# Mutations at the interface of a minibinder with enoyl-CoA delta isomerase

## The starting design

The starting design was a 71-residue minibinder that lay against its target, an enoyl-CoA delta isomerase from flowering plants (Mesangiospermae), mainly through one strand and one helix. All structures and binding outcomes described here were computed, not measured.

Target sequence: MVNEFKLVVADFISLPLPTIACITGHAAAAGFMLAISHDYLIMRKGRGVLYMSEIDIGMTFPDYFMDLMREKLHSPKNIRNICLHAMKIKAEDGIKMGIIDEAYDSSEECMEAALKIGEKLGLRKWNGEVYGEIRKNSLKGLLPVLGLVNREVVVARL

Starting binder sequence: GLLRVALPDPKSKGKIVLVVRVPDPDEVGEDPDVEYSDLTPSEFSEKVLKKIKEGNYSFVILKVALKGLFQ

The two are predicted to dock like this:
């Protein structure tokens, strides 16, 4: 299960297009990791929390979980609060911590916001190969544990 | 664990919305007209994400409502 799920994380990191997570309930363990594998995170207020409870059940994290969190959670303080203290993160907490981009009161509003972001990004007509390589390069510390490489220079050709 | 996945209507032109759930489908707001498939992580990678990578989509949205670890 943990090793199979690594493939899903690697795929999202490699996708040649913008990725948006719309979190409408709880997202814990693999669910939390799935969510932060996305470029943009939108979360419903008042319904769920993000958390990692491994410390409470006497487990350490798979290496790729920790590498992903290191790249996406932005600070050692966030790592401490999430991994060592098992903080349950409401949408408002996630915004303050820099993890969640936007929060809304309903699942419908969250989905509408996600569609709006996706449509706006799609208007830019970027090259998908370049998009995916820039994302991988921005997460360079994560790539080895996922079995991924980034190409240092990618130029779109007609 | 299985991932419950729904792909958007083919007529959605360059959009794709994925719904990832635990096997319990009690979440409020689930669209009754949407057909779901239960996939292992490996099947999700091979059958869904590979197709997204190879297609001509403008973005992907994943709707996440995975239950946390139980007490």
């Amino acid at each position: 299960m943990v090793n199979e799920f690594k493939l899903v994380v690697a795929d999202f990191i490699s996708l040649p297009l913008p990725t948006i997570a719309c979190i409408t309930g709880h997202a814990a363990a693999a669910g939390f990791m799935l969510a932060i594998s996305h470029d943009y995170l939108i979360m419903r207020k008042g319904r769920g929390v993000l958390y990692m409870s491994e410390i409470d059940i006497g487990m350490t994290f798979p290496d790729y979980f920790m590498d992903l969190m290191r790249e996406k959670l932005h600070s050692p303080k966030n790592i401490r609060n999430i991994c060592l203290h098992a903080m349950k993160i409401k949408a408002e907490d996630g915004i303050k911590m820099g993890i969640i981009d936007e929060a809304y009161d309903s699942s419908e509003e969250c989905m509408e916001a996600a569609l709006k972001i996706g449509e706006k990004l799609g208007l830019r007509k970027w090259n998908g190969e370049v998009y995916g390589e820039i994302r991988k390069n921005s997460l360079k510390g994560l790539l080895p544990v996922l079995g991924l490489v980034n190409r240092e220079v990618v130029v779109a050709r007609l | 664990g299985l991932l419950r996945v729904a792909l958007p209507d083919p007529k959605s032109k360059g959009k794709i919305v994925l719904v990832v759930r635990v096997p319990d489908p009690d979440e409020v707001g689930e669209d009754p007209d949407v057909e779901y498939s239960d996939l292992t992580p490996s099947e999700f990678s091979e059958k869904v994400l590979k197709k997204i990578k190879e297609g001509n989509y403008s973005f992907v949205i994943l709707k996440v409502a995975l239950k946390g670890l139980f007490q």

The binder strand from Val60 to Val64 formed backbone hydrogen bonds with target Pro18, Ile20, Cys22 and Thr24, and binder Leu66 extended the pairing to target His26. On one side of this strand, binder Val17, Phe59 and Ile61 met the target helix bearing Met111 and Leu115. On the other, the binder helix, from Pro41 to Lys53, ran along the target helix bearing Glu4, Val8, Asp11 and Phe12. This design was the first running best, and every mutation was made in the binder.

## Step 1: L49P+L62R+L69F

As a variant of the running best, L49P+L62R+L69F was predicted to be a far weaker binder. Binder Leu49 had rested against target Val8, Asp11 and Phe12, binder Leu62 against target Phe12, Leu34 and His38, and binder Leu69 against target Ala29. The variant could not be placed reliably on the target, so its contacts were unknown. Proline may have disrupted the helix, and arginine may have brought a charge into a largely nonpolar site, but no mutation was tested alone. None was kept.

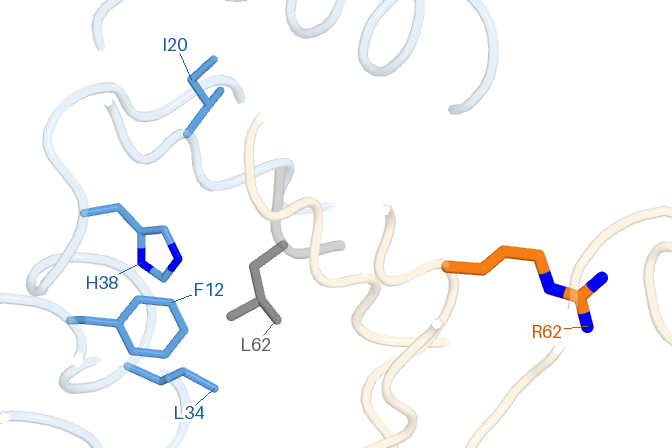
L62R, with the variant laid onto the earlier design's pose, showing the old side chain in gray, the new one in orange and target Phe12, Ile20, Leu34 and His38 in blue. These views use one predicted model apiece and draw its polar contacts as dashes; the discussion ignores those that don't recur across predictions.

## Step 2: E27V+K53H+S58N

According to the prediction, E27V+K53H+S58N made the binder worse at holding the target. Binder position 27 had no persistent contact before or after. Binder His53 kept the lysine's contact with target Leu15 and added Pro16. Binder Ser58 had grazed target Leu17, Pro18, Gly122 and Trp126, whereas asparagine settled against Gly122 alone. Farther away, binder Leu66 lost target Gly31. These small shifts did not clearly explain the decline, and the variant was dropped.

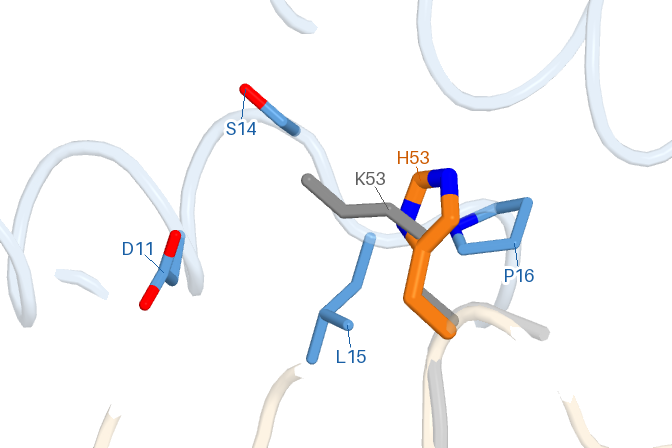
K53H beside target Asp11, Ser14, Leu15 and Pro16.

## Step 3: Y57V+S58Y+F59V

For the Y57V+S58Y+F59V variant, the predicted affinity declined sharply. Binder Tyr57 and Ser58 had only brushed the target, while Phe59 had lain against target Pro18, Leu115, Gly118 and Glu119. No dependable bound arrangement emerged for the variant. Valine is probably too short to span that site as the aromatic ring did, although the other two mutations could also have reshaped the loop. The starting design remained the running best.

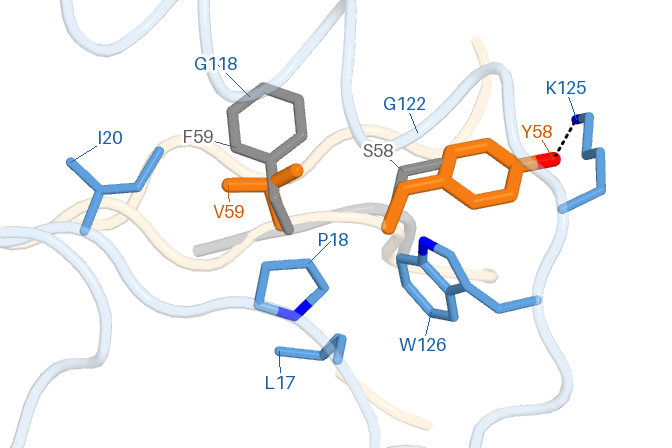
F59V and S58Y among target residues including Leu17, Pro18, Gly118, Gly122 and Trp126.

## Step 4: A65S

The A65S variant was predicted to bind about as effectively as the running best. Binder Ala65 had made glancing contact with target Thr24, Gly25 and His26, and serine did likewise with Thr24 and His26. The added hydroxyl apparently found no useful partner on this target loop, and the mutation was not retained.

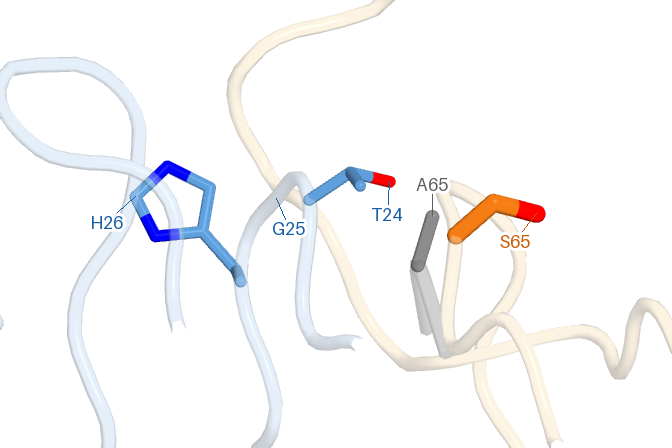
A65S next to target Thr24, Gly25 and His26.

## Step 5: V19N

In the prediction, V19N left the binder no better or worse at holding the target. Neither valine nor asparagine at this strand position made lasting contact with the target, which may explain why a polar side chain was tolerated. Binder Val19 stayed.

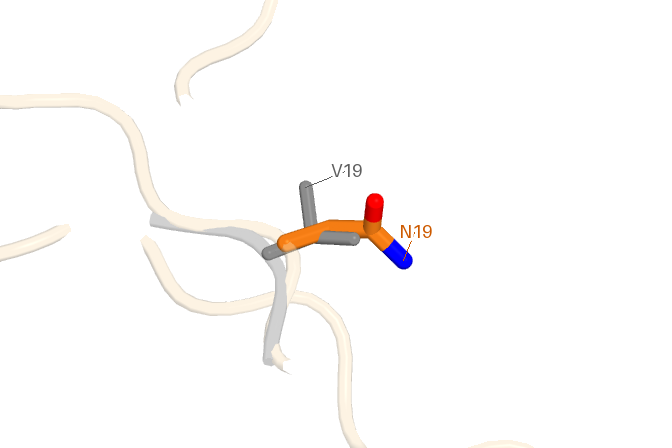
V19N, with no target residue near enough to be drawn.

## Step 6: G68N

For the G68N variant, the computed affinity fell steeply. Binder Gly68 had only skimmed target Ala28, and the variant had no trustworthy placement, so contacts alone did not account for the loss. Glycine fits tight spaces and adopts backbone angles that most residues find difficult, and the loop may have depended on either property. The glycine was kept.

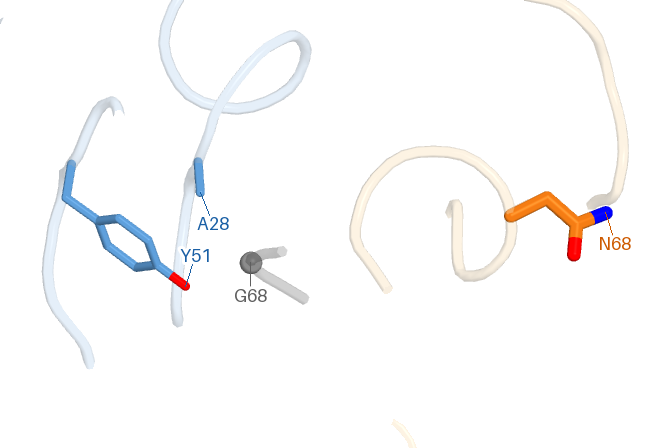
G68N, with the variant laid onto the earlier design's pose, near target Ala28 and Tyr51.

## Step 7: K15Y+V28T+T40M

Compared with the running best, K15Y+V28T+T40M was modelled as a roughly equal binder. Binder Tyr15 traded the lysine's salt bridge to target Glu119 for contact with Leu115. Binder Met40 reached target Met1, where threonine had grazed Glu4, and binder position 28 stayed out of the interface. Elsewhere, binder Leu69 gained target Phe5 and Ala30, and binder Phe70 gained target Met1, but binder Ser42 lost its hydrogen bond to target Glu4. Gains and losses may have cancelled, and the mutations were not carried forward.

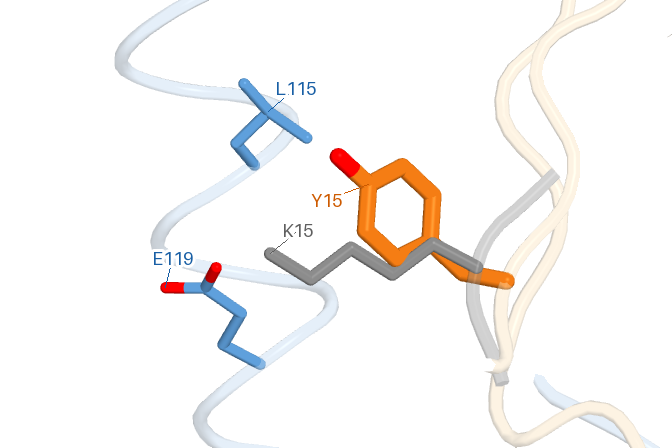
K15Y with target Leu115 and Glu119.

## Step 8: V17E+K53H+V60W

V17E+K53H+V60W was predicted to weaken the binder's hold on the target. Binder Trp60 kept the valine's contacts and also reached target Phe12. Around it, binder Val48 gained Phe12, while binder Leu49 lost target Val8 and Phe12, and binder Phe59 lost target Pro18. Binder His53 lacked the lysine's contact with target Leu15, and binder Glu17 put a carboxylate where valine had met the nonpolar target Met111. Crowding by the indole and a poorly placed charge were both plausible causes, but could not be separated. The variant was discarded.

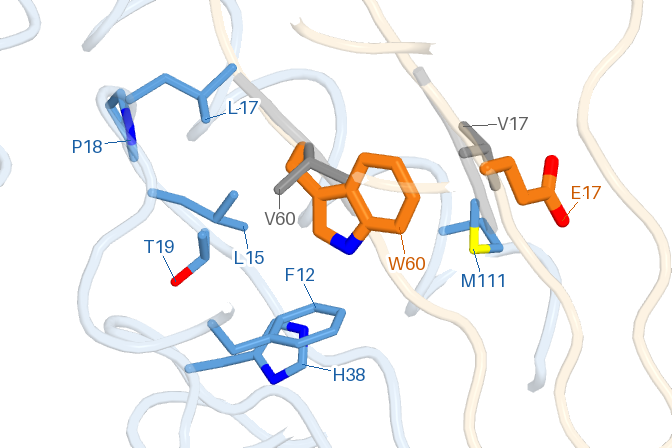
V60W and V17E with target residues including Phe12, Leu17, Thr19 and Met111.

## Step 9: K63N

For the K63N variant, the predicted affinity improved. Binder Lys63, on the pairing strand, had leaned against target Thr24 and Met111. Asparagine still met Met111 and formed a hydrogen bond to Thr24, suggesting that a short amide suited this polar neighbor better than a long, flexible cation. Binder Val17, Val19 and Ala65 gained contact with target Leu115, Met111 and Gly25, respectively, although binder Val60 lost target Leu17. The variant became the running best.

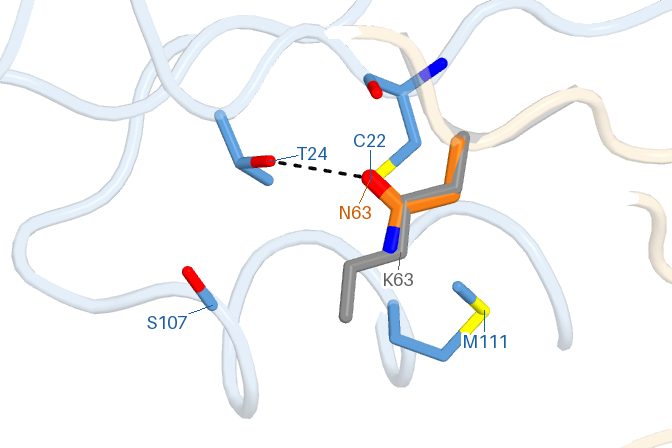
K63N with target Cys22, Thr24, Ser107 and Met111.

## Step 10: L49K

Added to the running best, L49K gave a stronger predicted binder. In the K63N design, binder Leu49 had touched target Asp11, Phe12 and Leu15. Lysine kept only Asp11 but formed a salt bridge with it, while binder Lys53 gave up its own bridge to Asp11 and its contact with Leu15. Binder Ser42 gained contact with target Glu4, and binder Ser45 with target Val8 and Asp11, whereas binder Val19 loosened from target Met111. Pairing the aspartate from position 49 may have seated the helix better. L49K was carried forward with K63N.

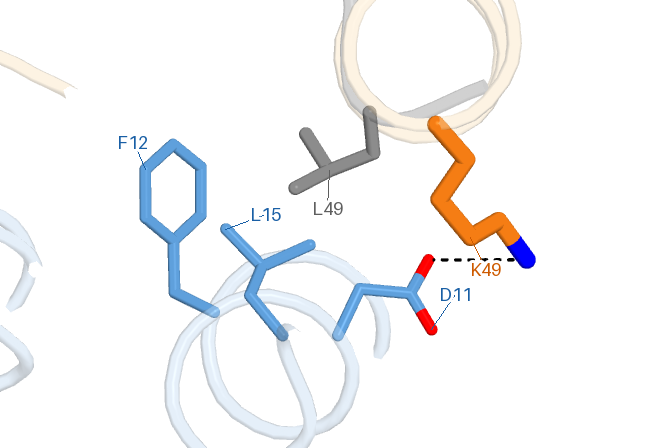
L49K facing target Asp11, Phe12 and Leu15.

## Step 11: S42R

According to the prediction, S42R made little difference to the binder's hold on the target. Binder Ser42 had formed hydrogen bonds to target Glu4. Arginine replaced them with a salt bridge to the same residue and also lay against target Leu7. One polar interaction seemed to substitute for another, and the serine stayed.

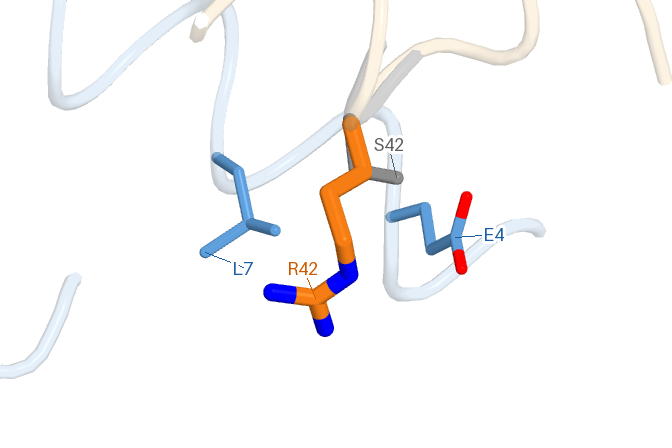
S42R with target Glu4 and Leu7.

## Step 12: S45D

For the S45D variant, the modelled affinity declined greatly. Binder Ser45 had sat against target Val8 and Asp11, with a hydrogen bond to the latter. Aspartate occupied the same place but lost that bond and set its negative charge close to Asp11. Binder Ser42 also lost some contact with target Glu4. Repulsion between the two aspartates was the likeliest cause, and the mutation was rejected.

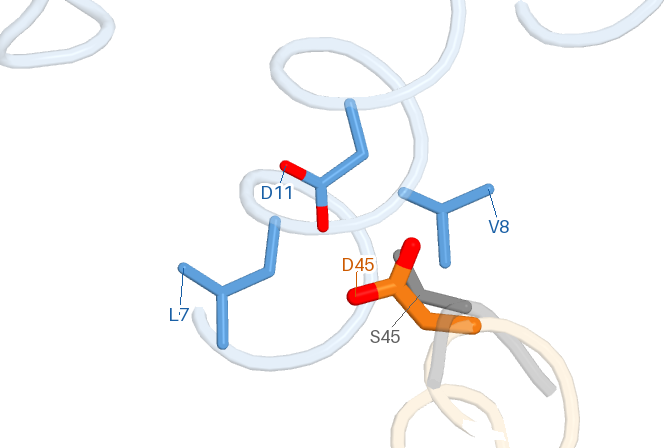
S45D with target Leu7, Val8 and Asp11.

## Step 13: K49T

As a variant of the running best, K49T was expected to be a much weaker binder. Threonine still touched target Asp11, but a hydrogen bond replaced the lysine's salt bridge, and binder Ser45 fitted less closely against Asp11. The acidic binder Glu46 no longer lay near that aspartate, which evidently did not compensate. Since lysine outperformed both leucine and threonine, its charge and reach probably mattered more than polarity alone. Binder Lys49 was retained.

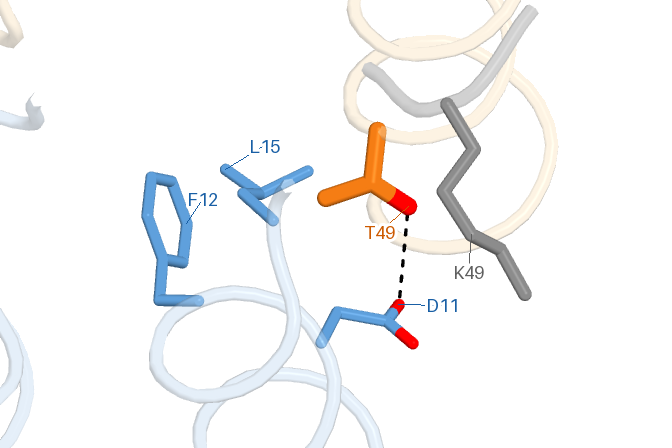
K49T with target Asp11, Phe12 and Leu15.

## Step 14: V19N+I61V+A65S

In the prediction, V19N+I61V+A65S made the binder far worse at holding the target. Binder Ile61 had contacted target Met111, Ala114 and Leu115, and the shorter valine lost Leu115 while gaining Ile20. Binder Asn19 lost a faint contact with target Met111, and binder Ser65 only brushed target Thr24 to His26, where alanine had rested on Gly25. Other losses included binder Val17 against target Leu115 and the backbone bond from binder Leu66 to target Ala28.

V19N and A65S had each been neutral alone, which cast suspicion on I61V. Those steps preceded K63N, however, when binder positions 19 and 65 were less engaged, so the cause remained uncertain. The running best was unchanged.

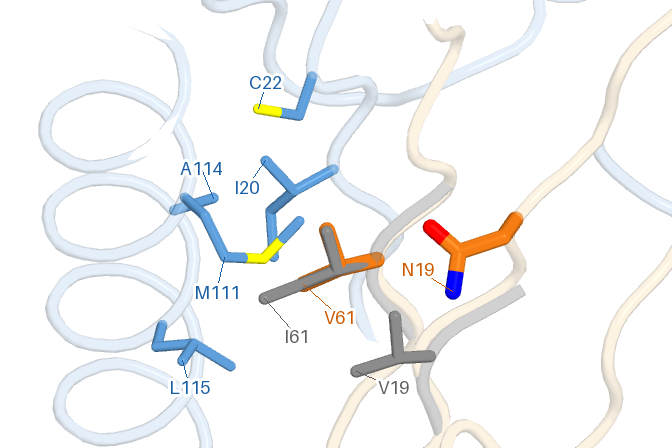
I61V and V19N with target Ile20, Cys22, Met111, Ala114 and Leu115.

## Step 15: F44Y

For the F44Y variant, the predicted affinity dropped markedly. Both rings lay against target Val8 and Phe12. Along the strand, binder Val64 lost target Ile23 and gained a hydrogen bond to Thr24, but such shifts did not explain so large an effect. The tyrosine hydroxyl may have been costly to bury in nonpolar surroundings without a partner. Binder Phe44 was kept.

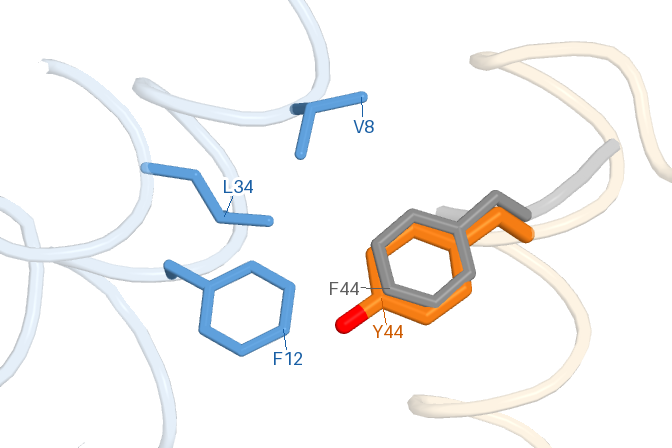
F44Y with target Val8, Phe12 and Leu34.

## Step 16: P10I+V60I+L66W

Relative to the running best, P10I+V60I+L66W was predicted to be a stronger binder. Binder Trp66 preserved the leucine's backbone bonds to target His26 and Ala28 and its contact with Gly31, while the larger ring also covered Phe5 and Ala30. Binder Ile60 kept the strand pairing and target Leu17, adding Phe12 and Thr19. Binder Ile10 lightly touched target Leu115, which proline had not. Nearby, binder Ser12 gained Leu115 and a hydrogen bond to target Glu119, and binder Lys13 formed a salt bridge with that glutamate, though binder Leu69 lost target Ala30. Fuller nonpolar contact and the new polar bonds may both have helped, but no single mutation could be credited. All three were kept.

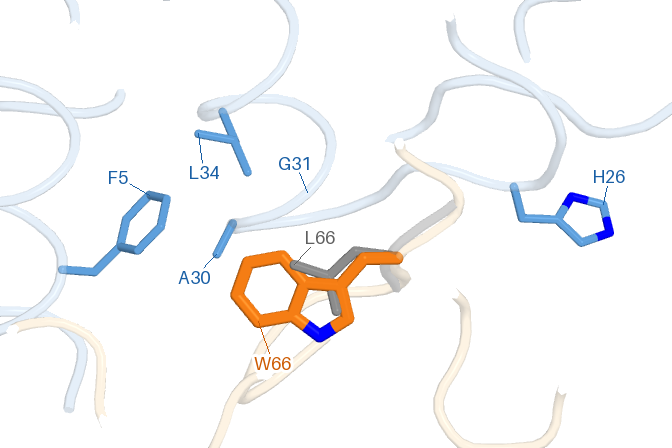
L66W with target Phe5, His26, Ala30, Gly31 and Leu34.

## The final design and the target's preferences

The best design overall carried P10I+L49K+V60I+K63N+L66W. It was predicted to bind far better than the starting design, and its interface was modelled with confidence.

Final binder sequence: GLLRVALPDIKSKGKIVLVVRVPDPDEVGEDPDVEYSDLTPSEFSEKVKKKIKEGNYSFIILNVAWKGLFQ

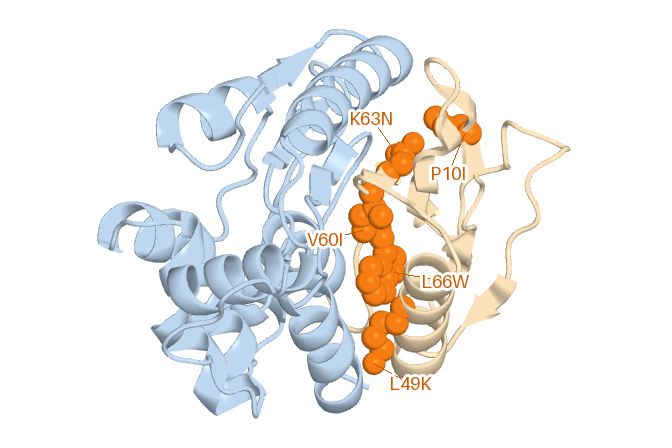
The whole final complex, with the target in pale blue, the binder in pale orange and the side chains that differ from the start as orange spheres.

The predictions favored a binder whose backbone paired with the target from Pro18 to Ala28. Along that stretch, they favored nonpolar side chains at binder positions 59 to 62 (Phe, Ile, Ile and Leu), asparagine at 63 to bond with target Thr24, and glycine at 68. Tryptophan at binder position 66 appeared to suit the patch of target Phe5, Ala30 and Gly31, although the evidence for it, as for positions 59 to 62, came only from combined mutations.

On the binder helix, the predictions favored phenylalanine at 44 against target Val8 and Phe12, with a small neutral hydrogen-bond donor at 45 and lysine at 49 both addressing target Asp11. Either serine or arginine at binder position 42 served target Glu4. The clearest things to avoid in the binder were an acid at 45, a ring hydroxyl at 44, loss of the positive charge at 49 and asparagine at 68. Proline in the helix, charges at 17 or 62, tryptophan at 60 and smaller side chains at 59 or 61 were also suspect, though each appeared only alongside other mutations.